Our target is a lipocalin-like protein from Larkinella. The site we will look at lies mostly on its beta strands, with a few loop residues, and mixes aliphatic and aromatic side chains with polar and acidic ones.

Here is the target: MKKVLIFLFALVTLAACKKDTEKAEEVTPKDPAAAIAGAYNVTSFSYEVNGESVVTYNKLPVTEDGVTVSAIANIEKTSEGKVSLVLLLKATGEQDQELDLGEYVAKADGSDYGIYSENGSQLAEIKSGKLDFQASGTSDGETVEIRFTGKK

And here is the starting binder, a nanobody: EVQLVESGGGLVQPGGSLRLSCAASGFTFSIIQESWVRQAPGKGLEWIGRIFLVIATNYNPSLKSLVTISRDNSKNTLYLQMNSLRAEDTATYYCATRASESGGFAITLYWGQGTTVTVSS

Predicted structure:
Amino acid sequence: MKKVLIFLFALVTLAACKKDTEKAEEVTPKDPAAAIAGAYNVTSFSYEVNGESVVTYNKLPVTEDGVTVSAIANIEKTSEGKVSLVLLLKATGEQDQELDLGEYVAKADGSDYGIYSENGSQLAEIKSGKLDFQASGTSDGETVEIRFTGKK
Amino acid sequence: EVQLVESGGGLVQPGGSLRLSCAASGFTFSIIQESWVRQAPGKGLEWIGRIFLVIATNYNPSLKSLVTISRDNSKNTLYLQMNSLRAEDTATYYCATRASESGGFAITLYWGQGTTVTVSS
């Protein structure tokens, strides 16, 4: 069963902001999660274990020997200021496969955005519609790192 | 509860073939990488090969011509096909799986119990 899409919610509103400027009716502050939600075409991808490359694609999509490898990073708003991140991987002749990277906090940073873990570590930045993701974790003495870039 | 269960081991004659299976259950997260590793008696672990999702399969170069790793997504089962077996292929064979856990970026490595292959005339 795929994840349920939660696509909402207008924010705050009534408020005082509208009293003075009637013009831009959509003057309410935008939820960072809503602002960054969408499908990003992955342009590079790497996966490392203990610093050694297991997979590296400096450019995607790529075709070799009749097989095209591509990926999409789907960012979906799950609640106010929060997003889920799912990586959809594709290869010719293979069933598509999803990698659920989990739920994170979305925050604005000026005209850009960031994606953060609950403990405040930044895992991604989004600048002018370009996503740059990097996350690592350590378990059982091994360090794993996933990096990818993408664009809307 | 996460479980990896290997099967298909046993006694086989030199020159024979064998297919090992690794059935995965209890994962609530995305499986990232699946591997086969073996350990001959009195020896260290020897990596056989891995599948990274649907986009890469890598083999130990010294074993590449003898083995094929495949996956049946409908059965959530990893396979190791071995051909032209020799006495030196006698070992306990393990599958290992890396999965991403929910609630953050955390990747955990799981091991099966192993299945023993004996190649003997």
């Amino acid at each position: 069963m795929k994840k349920v899409l939660i696509f909402l919610f207008a924010l705050v509103t009534l408020a005082a902001c509208k009293k003075d400027t009637e013009k831009a009716e959509e003057v309410t502050p935008k939820d960072p999660a809503a602002a960054i939600a969408g499908a990003y075409n992955v342009t590079s991808f790497s996966y490392e274990v203990n610093g050694e490359s297991v997979v590296t694609y400096n450019k995607l999509p790529v075709t070799e020997d009749g097989v095209t490898v591509s990926a999409i990073a789907n960012i979906e708003k799950t609640s106010e200021g929060k997003v889920s991140l799912v990586l959809l991987l594709k290869a010719t002749g293979e069933q598509d496969q999803e990698l659920d990277l989990g739920e994170y906090v979305a925050k604005a940073d000026g005209s850009d955005y960031g994606i953060y873990s609950e403990n405040g570590s930044q895992l991604a930045e989004i600048k002018s519609g370009k996503l740059d993701f990097q996350a690592s974790g350590t378990s059982d003495g091994e360090t794993v790192e996933i990096r990818f870039t993408g664009k809307k | 509860e996460v479980q990896l269960v290997e099967s298909g081991g046993g006694l086989v004659q030199p020159g024979g073939s064998l297919r090992l299976s690794c059935a995965a259950s209890g994962f609530t997260f995305s499986i990232i990488q699946e591997s086969w590793v073996r350990q001959a008696p009195g020896k260290g672990l020897e990596w056989i090969g891995r599948i990274f999702l649907v986009i890469a399969t890598n083999y130990n170069p010294s074993l590449k011509s003898l083995v094929t790793i495949s996956r049946d997504n409908s059965k959530n089962t990893l396979y190791l096909q071995m051909n032209s077996l020799r006495a030196e292929d006698t070992a306990t064979y393990y599958c290992a799986t890396r999965a991403s856990e929910s609630g953050g970026f955390a990747i955990t490595l799981y091991w099966g119990q192993g299945t023993t292959v004996t190649v003997s005339s």

Residues are numbered sequentially along each chain, without an antibody numbering scheme. We compare each design with the parent, meaning the best design up to that point. However plausible they look, the structures and binding effects are all computed, not measured.

## Design 1: S30V

Introduced into the binder's CDR1, S30V gives a predicted affinity that is about the same. Ser30 hydrogen-bonds to the backbone of the target's Glu98 and Asp100 and rests against its Leu99. Valine has no hydroxyl for those bonds and only grazes Leu99. Presumably the bonds are worth little over bonds to water. We keep serine.

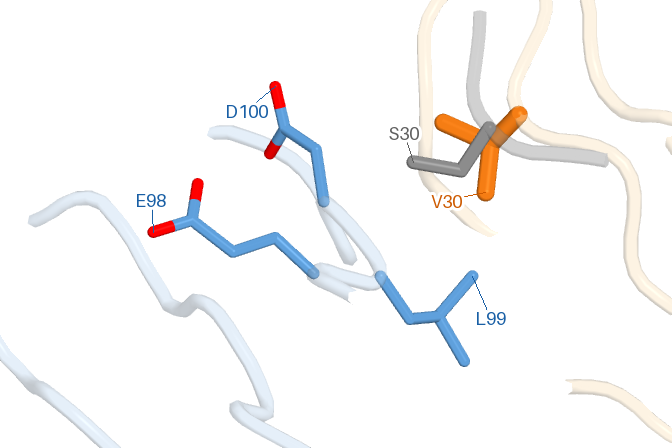
S30V beside target Glu98, Leu99 and Asp100, with the old side chain gray, the new one orange and the target's residues blue. The close-ups each come from a single predicted structure, whose polar contacts are dashed; the description keeps to bonds found in a majority of the models.

## Design 2: F52W and T108R

For F52W with T108R, the computed verdict is weaker binding than the parent's. In CDR2, Phe52 sits against the target's hydrophobic Phe45, Tyr47 and Val55, while Thr108 in CDR3 just brushes target Ser139. The edited binder cannot be placed reliably, so we have no new contacts to read and cannot blame either edit alone. Both are dropped.

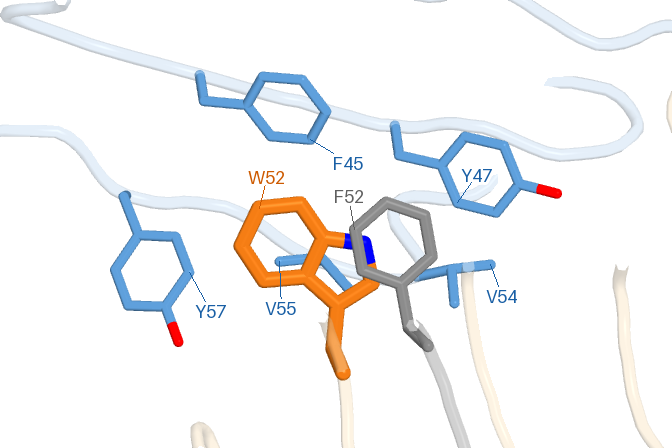
F52W with target Phe45, Tyr47 and Val55.

## Design 3: L109T

What L109T produces in the model is tighter binding. Leu109, in CDR3, hardly engages a polar stretch of the target: Ser139, Asp140 and Glu142. Threonine hydrogen-bonds to Ser139 through both backbone and side chain, so a small polar residue seems to suit this spot. The binder's Ile107 also gains contact with target Gly137, although its Val54 loses a backbone bond to target Gln97. This becomes the parent.

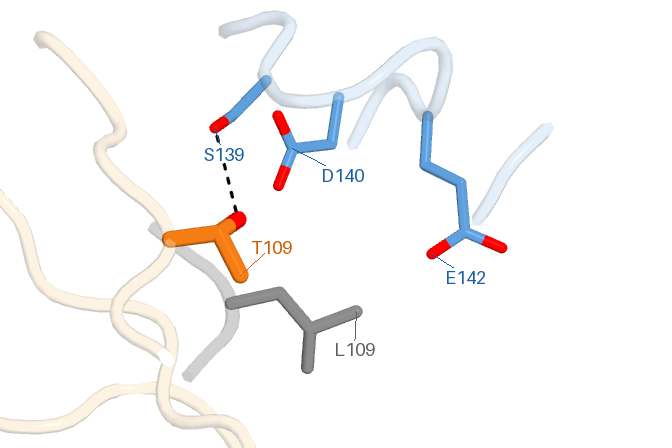
L109T with target Ser139, Asp140 and Glu142.

## Design 4: G103I

G103I, we note, leaves predicted affinity essentially as it is. Gly103 of CDR3 only skims the target's Glu103 and Glu118, and isoleucine finds no lasting contact. Those acidic neighbours probably offer a hydrocarbon side chain little. Glycine stays.

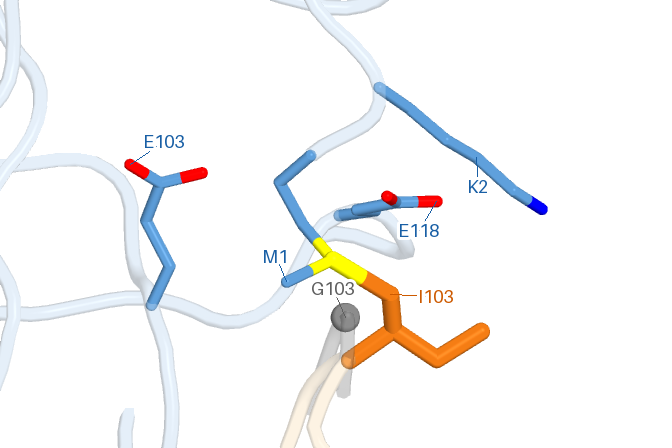
G103I with target Glu103 and Glu118.

## Design 5: T109Y

In comparison to the parent, the binder carrying T109Y shows a loss of predicted affinity. Both of threonine's bonds to target Ser139 give way to a backbone bond to Asp140, and the binder's Gln33 loses its hydrogen bond to target Tyr47. The bulky ring may shift the binder in a way that contacts gained elsewhere cannot repay. We stay with threonine.

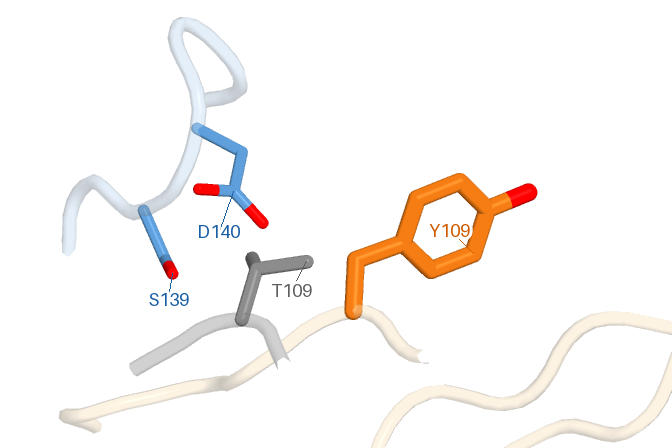
T109Y with target Ser139 and Asp140.

## Design 6: G103H and T109M

Should the binder carry G103H and T109M, its affinity is expected to hold roughly steady. His103, like glycine, scarcely meets the target. Met109 gives up the bonds to target Ser139 and lies against Asp140. Meanwhile the binder's Asn58 and Arg98 gain hydrogen bonds to the target's Val54 backbone and Tyr47, respectively. These may compensate, so the Ser139 bonds do not look indispensable. Neither edit is kept.

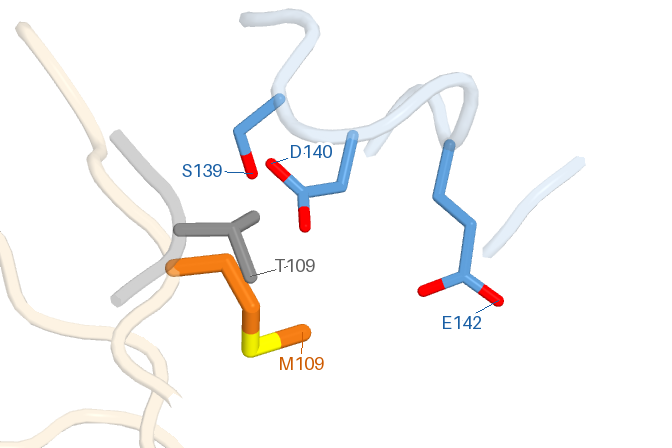
T109M with target Ser139, Asp140 and Glu142.

## Design 7: S100I

Introduced into CDR3, S100I gives an improved computed affinity. Serine barely reaches the target's Leu101, whereas isoleucine settles against both Leu99 and Leu101. Covering these leucines with a nonpolar side chain shields them from water, which likely explains the gain. The binder's Ile32 also picks up target Ile146, while its Phe105 lets go of Leu101. We carry S100I forward.

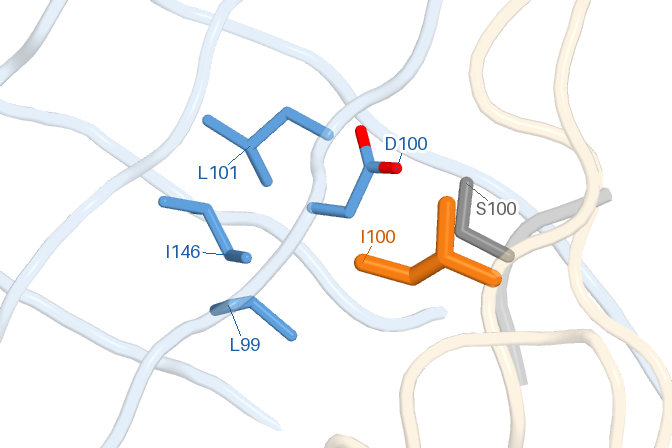
S100I with target Leu99, Leu101 and Ile146.

## Design 8: R98L

For R98L, the prediction is stronger binding than the parent's. Arg98 in CDR3 forms a salt bridge with target Glu142, and leucine trades it for contact with target Val144. Glu142 finds another partner, hydrogen-bonding to the binder's Gln33. Stripping water from charged groups is costly, so hydrophobic contact plus a hydrogen bond may well be the better bargain. This is our new parent.

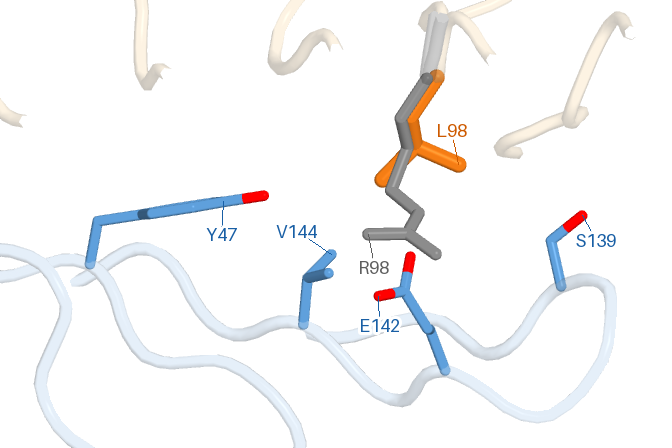
R98L with target Tyr47, Glu142 and Val144.

## Design 9: V54Y and I107F

What V54Y and I107F produce together is largely unaltered binding in the model. The binder's Val54 leans on target Glu94 and Gln97; tyrosine keeps only Gln97, adding a hydrogen bond to it. Ile107 lies along the target's Gly137, Thr138 and Ser139, while phenylalanine covers Ser136, Gly137 and Val144. The binder's Phe105 changes some partners too. This looks like an even exchange, and we keep the parent.

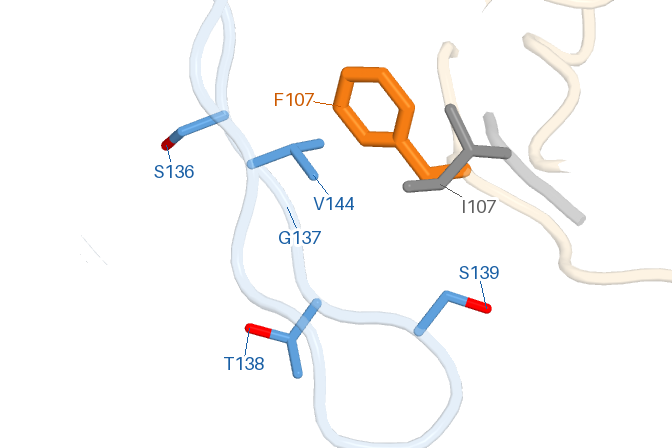
I107F with target Ser136 through Ser139 and Val144.

## Design 10: I100V

Note that I100V leaves computed affinity about where it is. The shorter side chain loses the target's Leu99 but holds Leu101. Recalling that serine fares worse than isoleucine here, we can infer that hydrophobic character matters more than exact length. Isoleucine remains.

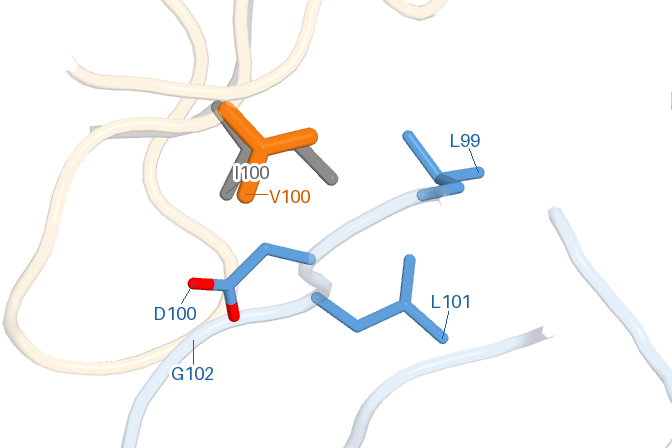
I100V with target Leu99 and Leu101.

## Design 11: S102G and A106P

Compared with the parent, the binder carrying S102G and A106P shows a gain in predicted affinity. Neither original CDR3 residue holds a steady contact. The new glycine only brushes the target's Leu101 and Gly102, and the proline has no stable partner either.

Between them, however, the binder's Gly104 gains a backbone hydrogen bond to target Tyr104. Glycine permits unusual backbone angles and proline restricts motion, so the pair may favor a loop shape that fits better, even though the binder's Ile100 loses target Leu101 and its Asn73 loses a bond to target Gln97. We cannot divide the credit, and both edits go forward.

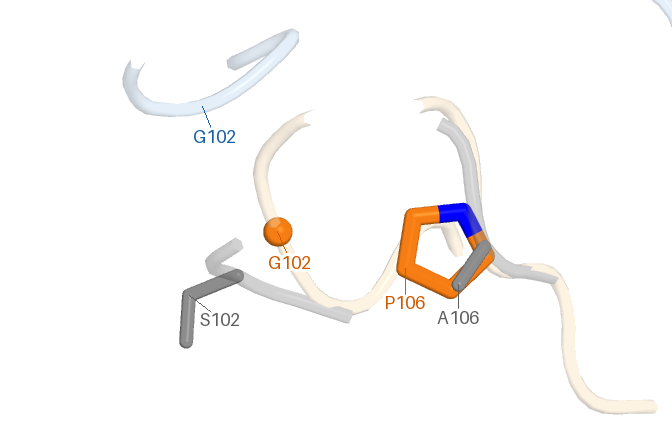
The binder's S102G and A106P with the target's Gly102.

## Design 12: I107V

Should the binder carry I107V, its modelled affinity will stay much the same. Valine still covers the target's Gly137 and Thr138, giving up Ser139, while the binder's Phe105 regains target Leu101. Isoleucine's extra carbon apparently adds little, but the parent stands.

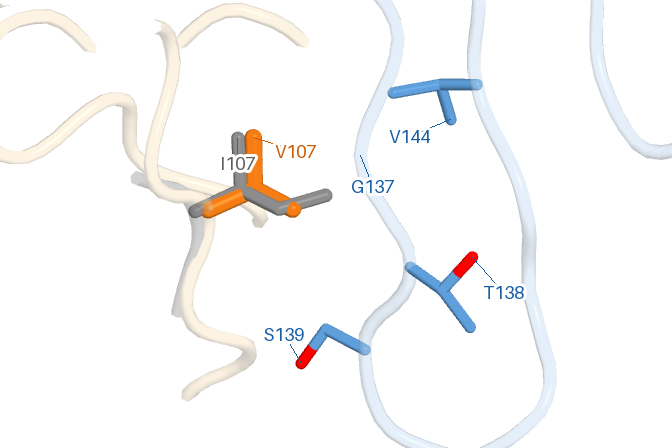
I107V with target Gly137, Thr138 and Ser139.

## Design 13: F105T

Introduced into CDR3, F105T gives a predicted affinity that is severely compromised. Phe105 spreads over the target's Ala135, Ser136 and Gly137 and reaches Val144 and Ile146. Small residues along a strand leave room for a broad ring to lie close. Threonine manages only a glancing touch on Ser136, and the binder's Val54 and Ile100 lose target Glu94 and Leu99, respectively. The ring appears to anchor the interface, and we retain it.

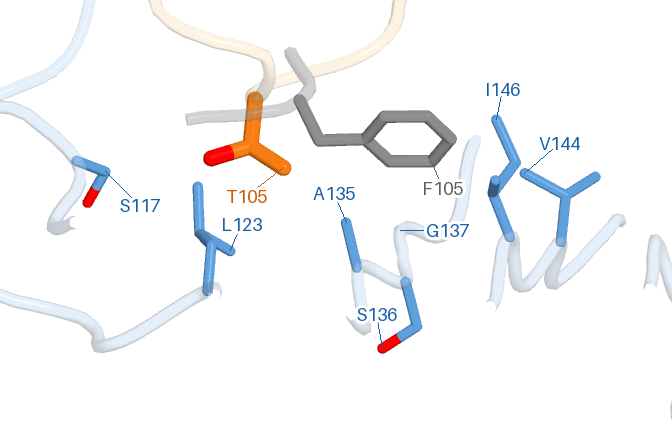
F105T with target Ala135, Ser136, Gly137, Val144 and Ile146.

## Design 14: G104F

For G104F, the computed call is weakened binding relative to the parent. Phenylalanine preserves glycine's backbone bond to target Tyr104 and adds contact with that residue and Ala135. Yet the binder's neighbouring Phe105 loses target Val144, and contacts with target Leu99 and Glu94 loosen farther away. The added bulk may disturb the wider fit. Glycine stays.

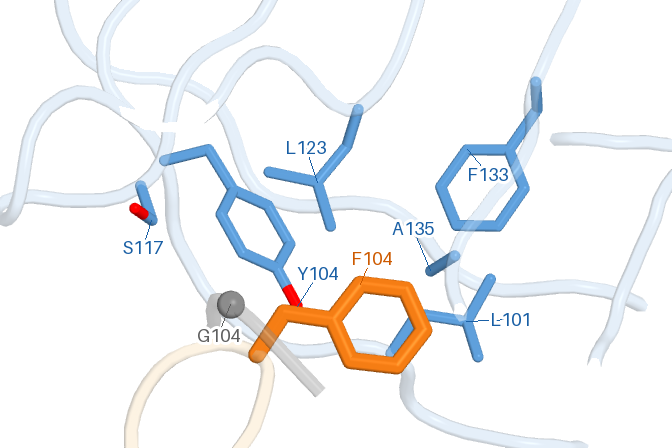
G104F with target Tyr104, Phe133 and Ala135.

## Design 15: F52I

What F52I produces is practically unaltered predicted binding. Isoleucine keeps the target's Tyr47 and Val55 and loses Phe45. It seems a branched hydrophobic side chain can do the ring's job in this part of CDR2. We continue with phenylalanine.

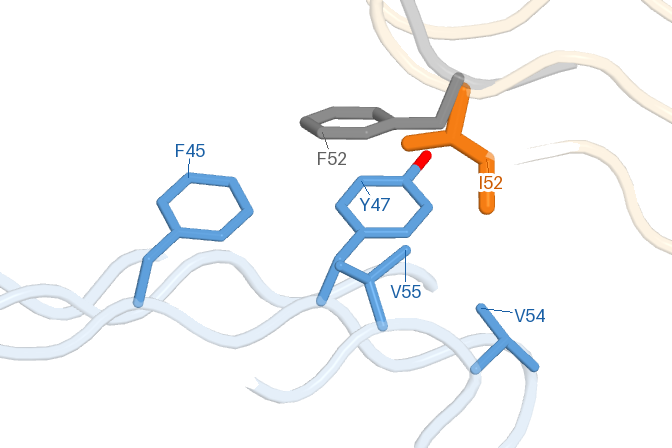
F52I with target Phe45, Tyr47 and Val55.

## Design 16: G104I

G104I, we note, weakens modelled affinity. Isoleucine meets the target's Glu118, a poor match for a nonpolar group, and the backbone bond to target Tyr104 disappears. As with G104F, the binder's Phe105 loses target Val144. Since G104F keeps the bond and still suffers, the shared problem is more likely bulk or altered loop shape next to Phe105. The edit is dropped.

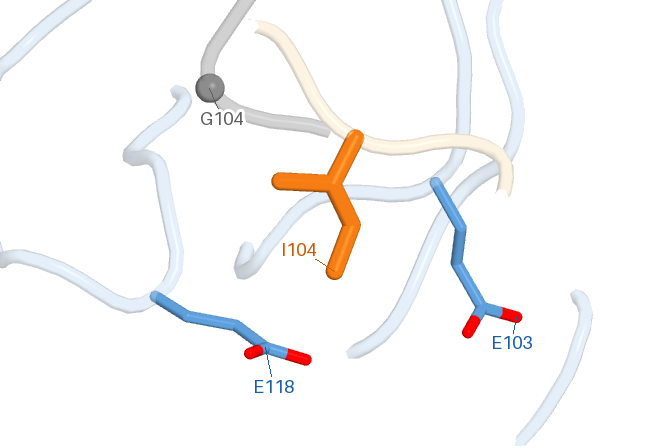
G104I with target Glu103 and Glu118, the old binder laid onto the new pose.

## Design 17: A56F and T109L

Against the parent, the binder carrying A56F and T109L shows a loss of computed affinity. In CDR2, Ala56 has only faint contacts, while phenylalanine presses on target Val55 and Tyr57. Leu109 retains the backbone bond to target Ser139 and contact with Asp140, but cannot make threonine's side-chain bond. The binder's Phe105 also slips off target Gly137. Our earlier comparison of leucine and threonine makes T109L a suspect, though A56F is never tested alone. We keep neither.

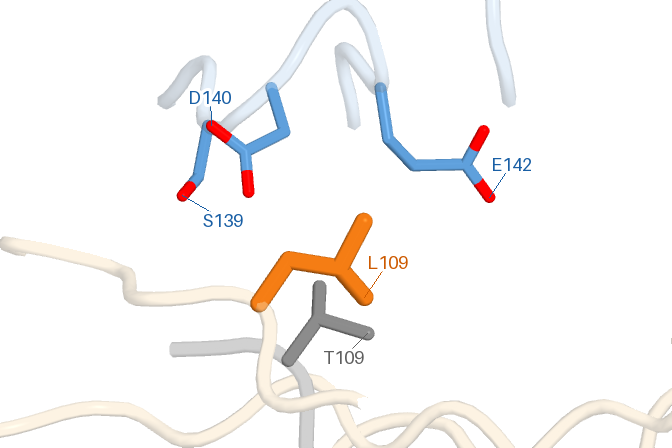
T109L with target Ser139, Asp140 and Glu142.

## Design 18: I55L

Should the binder carry I55L, we expect its affinity to hold about level. Ile55 in CDR2 now sits only loosely by the target's Tyr57, Leu89 and Ala91. Leucine makes firmer contact with Leu89, apparently too small a difference to matter. The parent is unchanged.

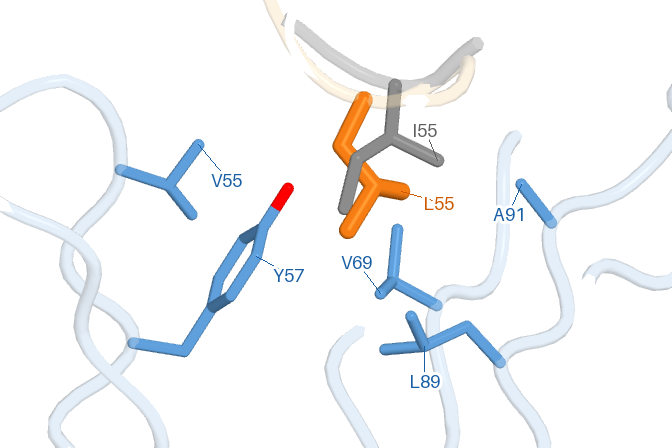
I55L with target Tyr57, Leu89 and Ala91.

## What the target wants

The best design overall is design 11, which carries R98L, S100I, S102G, A106P and L109T, all in CDR3. It is predicted to bind far better than the starting nanobody.

Here is its sequence: EVQLVESGGGLVQPGGSLRLSCAASGFTFSIIQESWVRQAPGKGLEWIGRIFLVIATNYNPSLKSLVTISRDNSKNTLYLQMNSLRAEDTATYYCATLAIEGGGFPITTYWGQGTTVTVSS

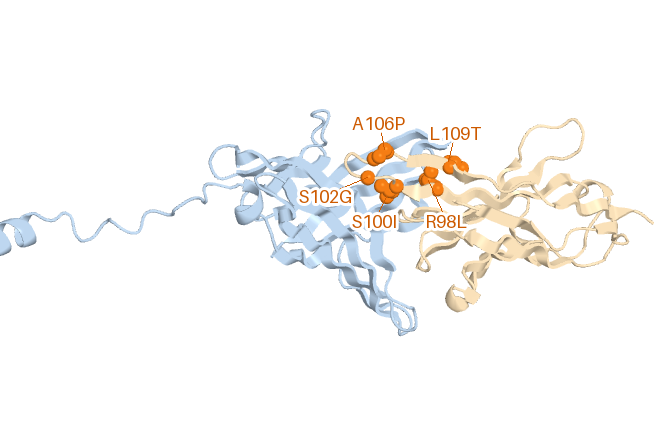
The whole final complex, with the target pale blue, the binder pale orange and the side chains that differ from the start as orange spheres.

Above all, the predictions favor a broad hydrophobic side chain at binder position 105, where phenylalanine covers the target's Ala135 to Gly137, Val144 and Ile146. Around it, they favor glycine at 104 and the pairing of Gly102 with Pro106, probably for loop shape. They prefer leucine to arginine at 98, facing target Val144, and isoleucine or valine at 100, by the target's Leu99 and Leu101. At 109 they favor threonine, bonded to target Ser139, although methionine is tolerated alongside G103H.

Elsewhere in the model, the binder's Ile32, Gln33 and Phe52 gather around target Tyr47. There is latitude at binder positions 30, 52, 55, 103 and 107, where the aliphatic replacements tried change little. What the predictions advise against is shrinking Phe105 to threonine, adding bulk at 104, placing leucine or tyrosine at 109, and combining F52W with T108R.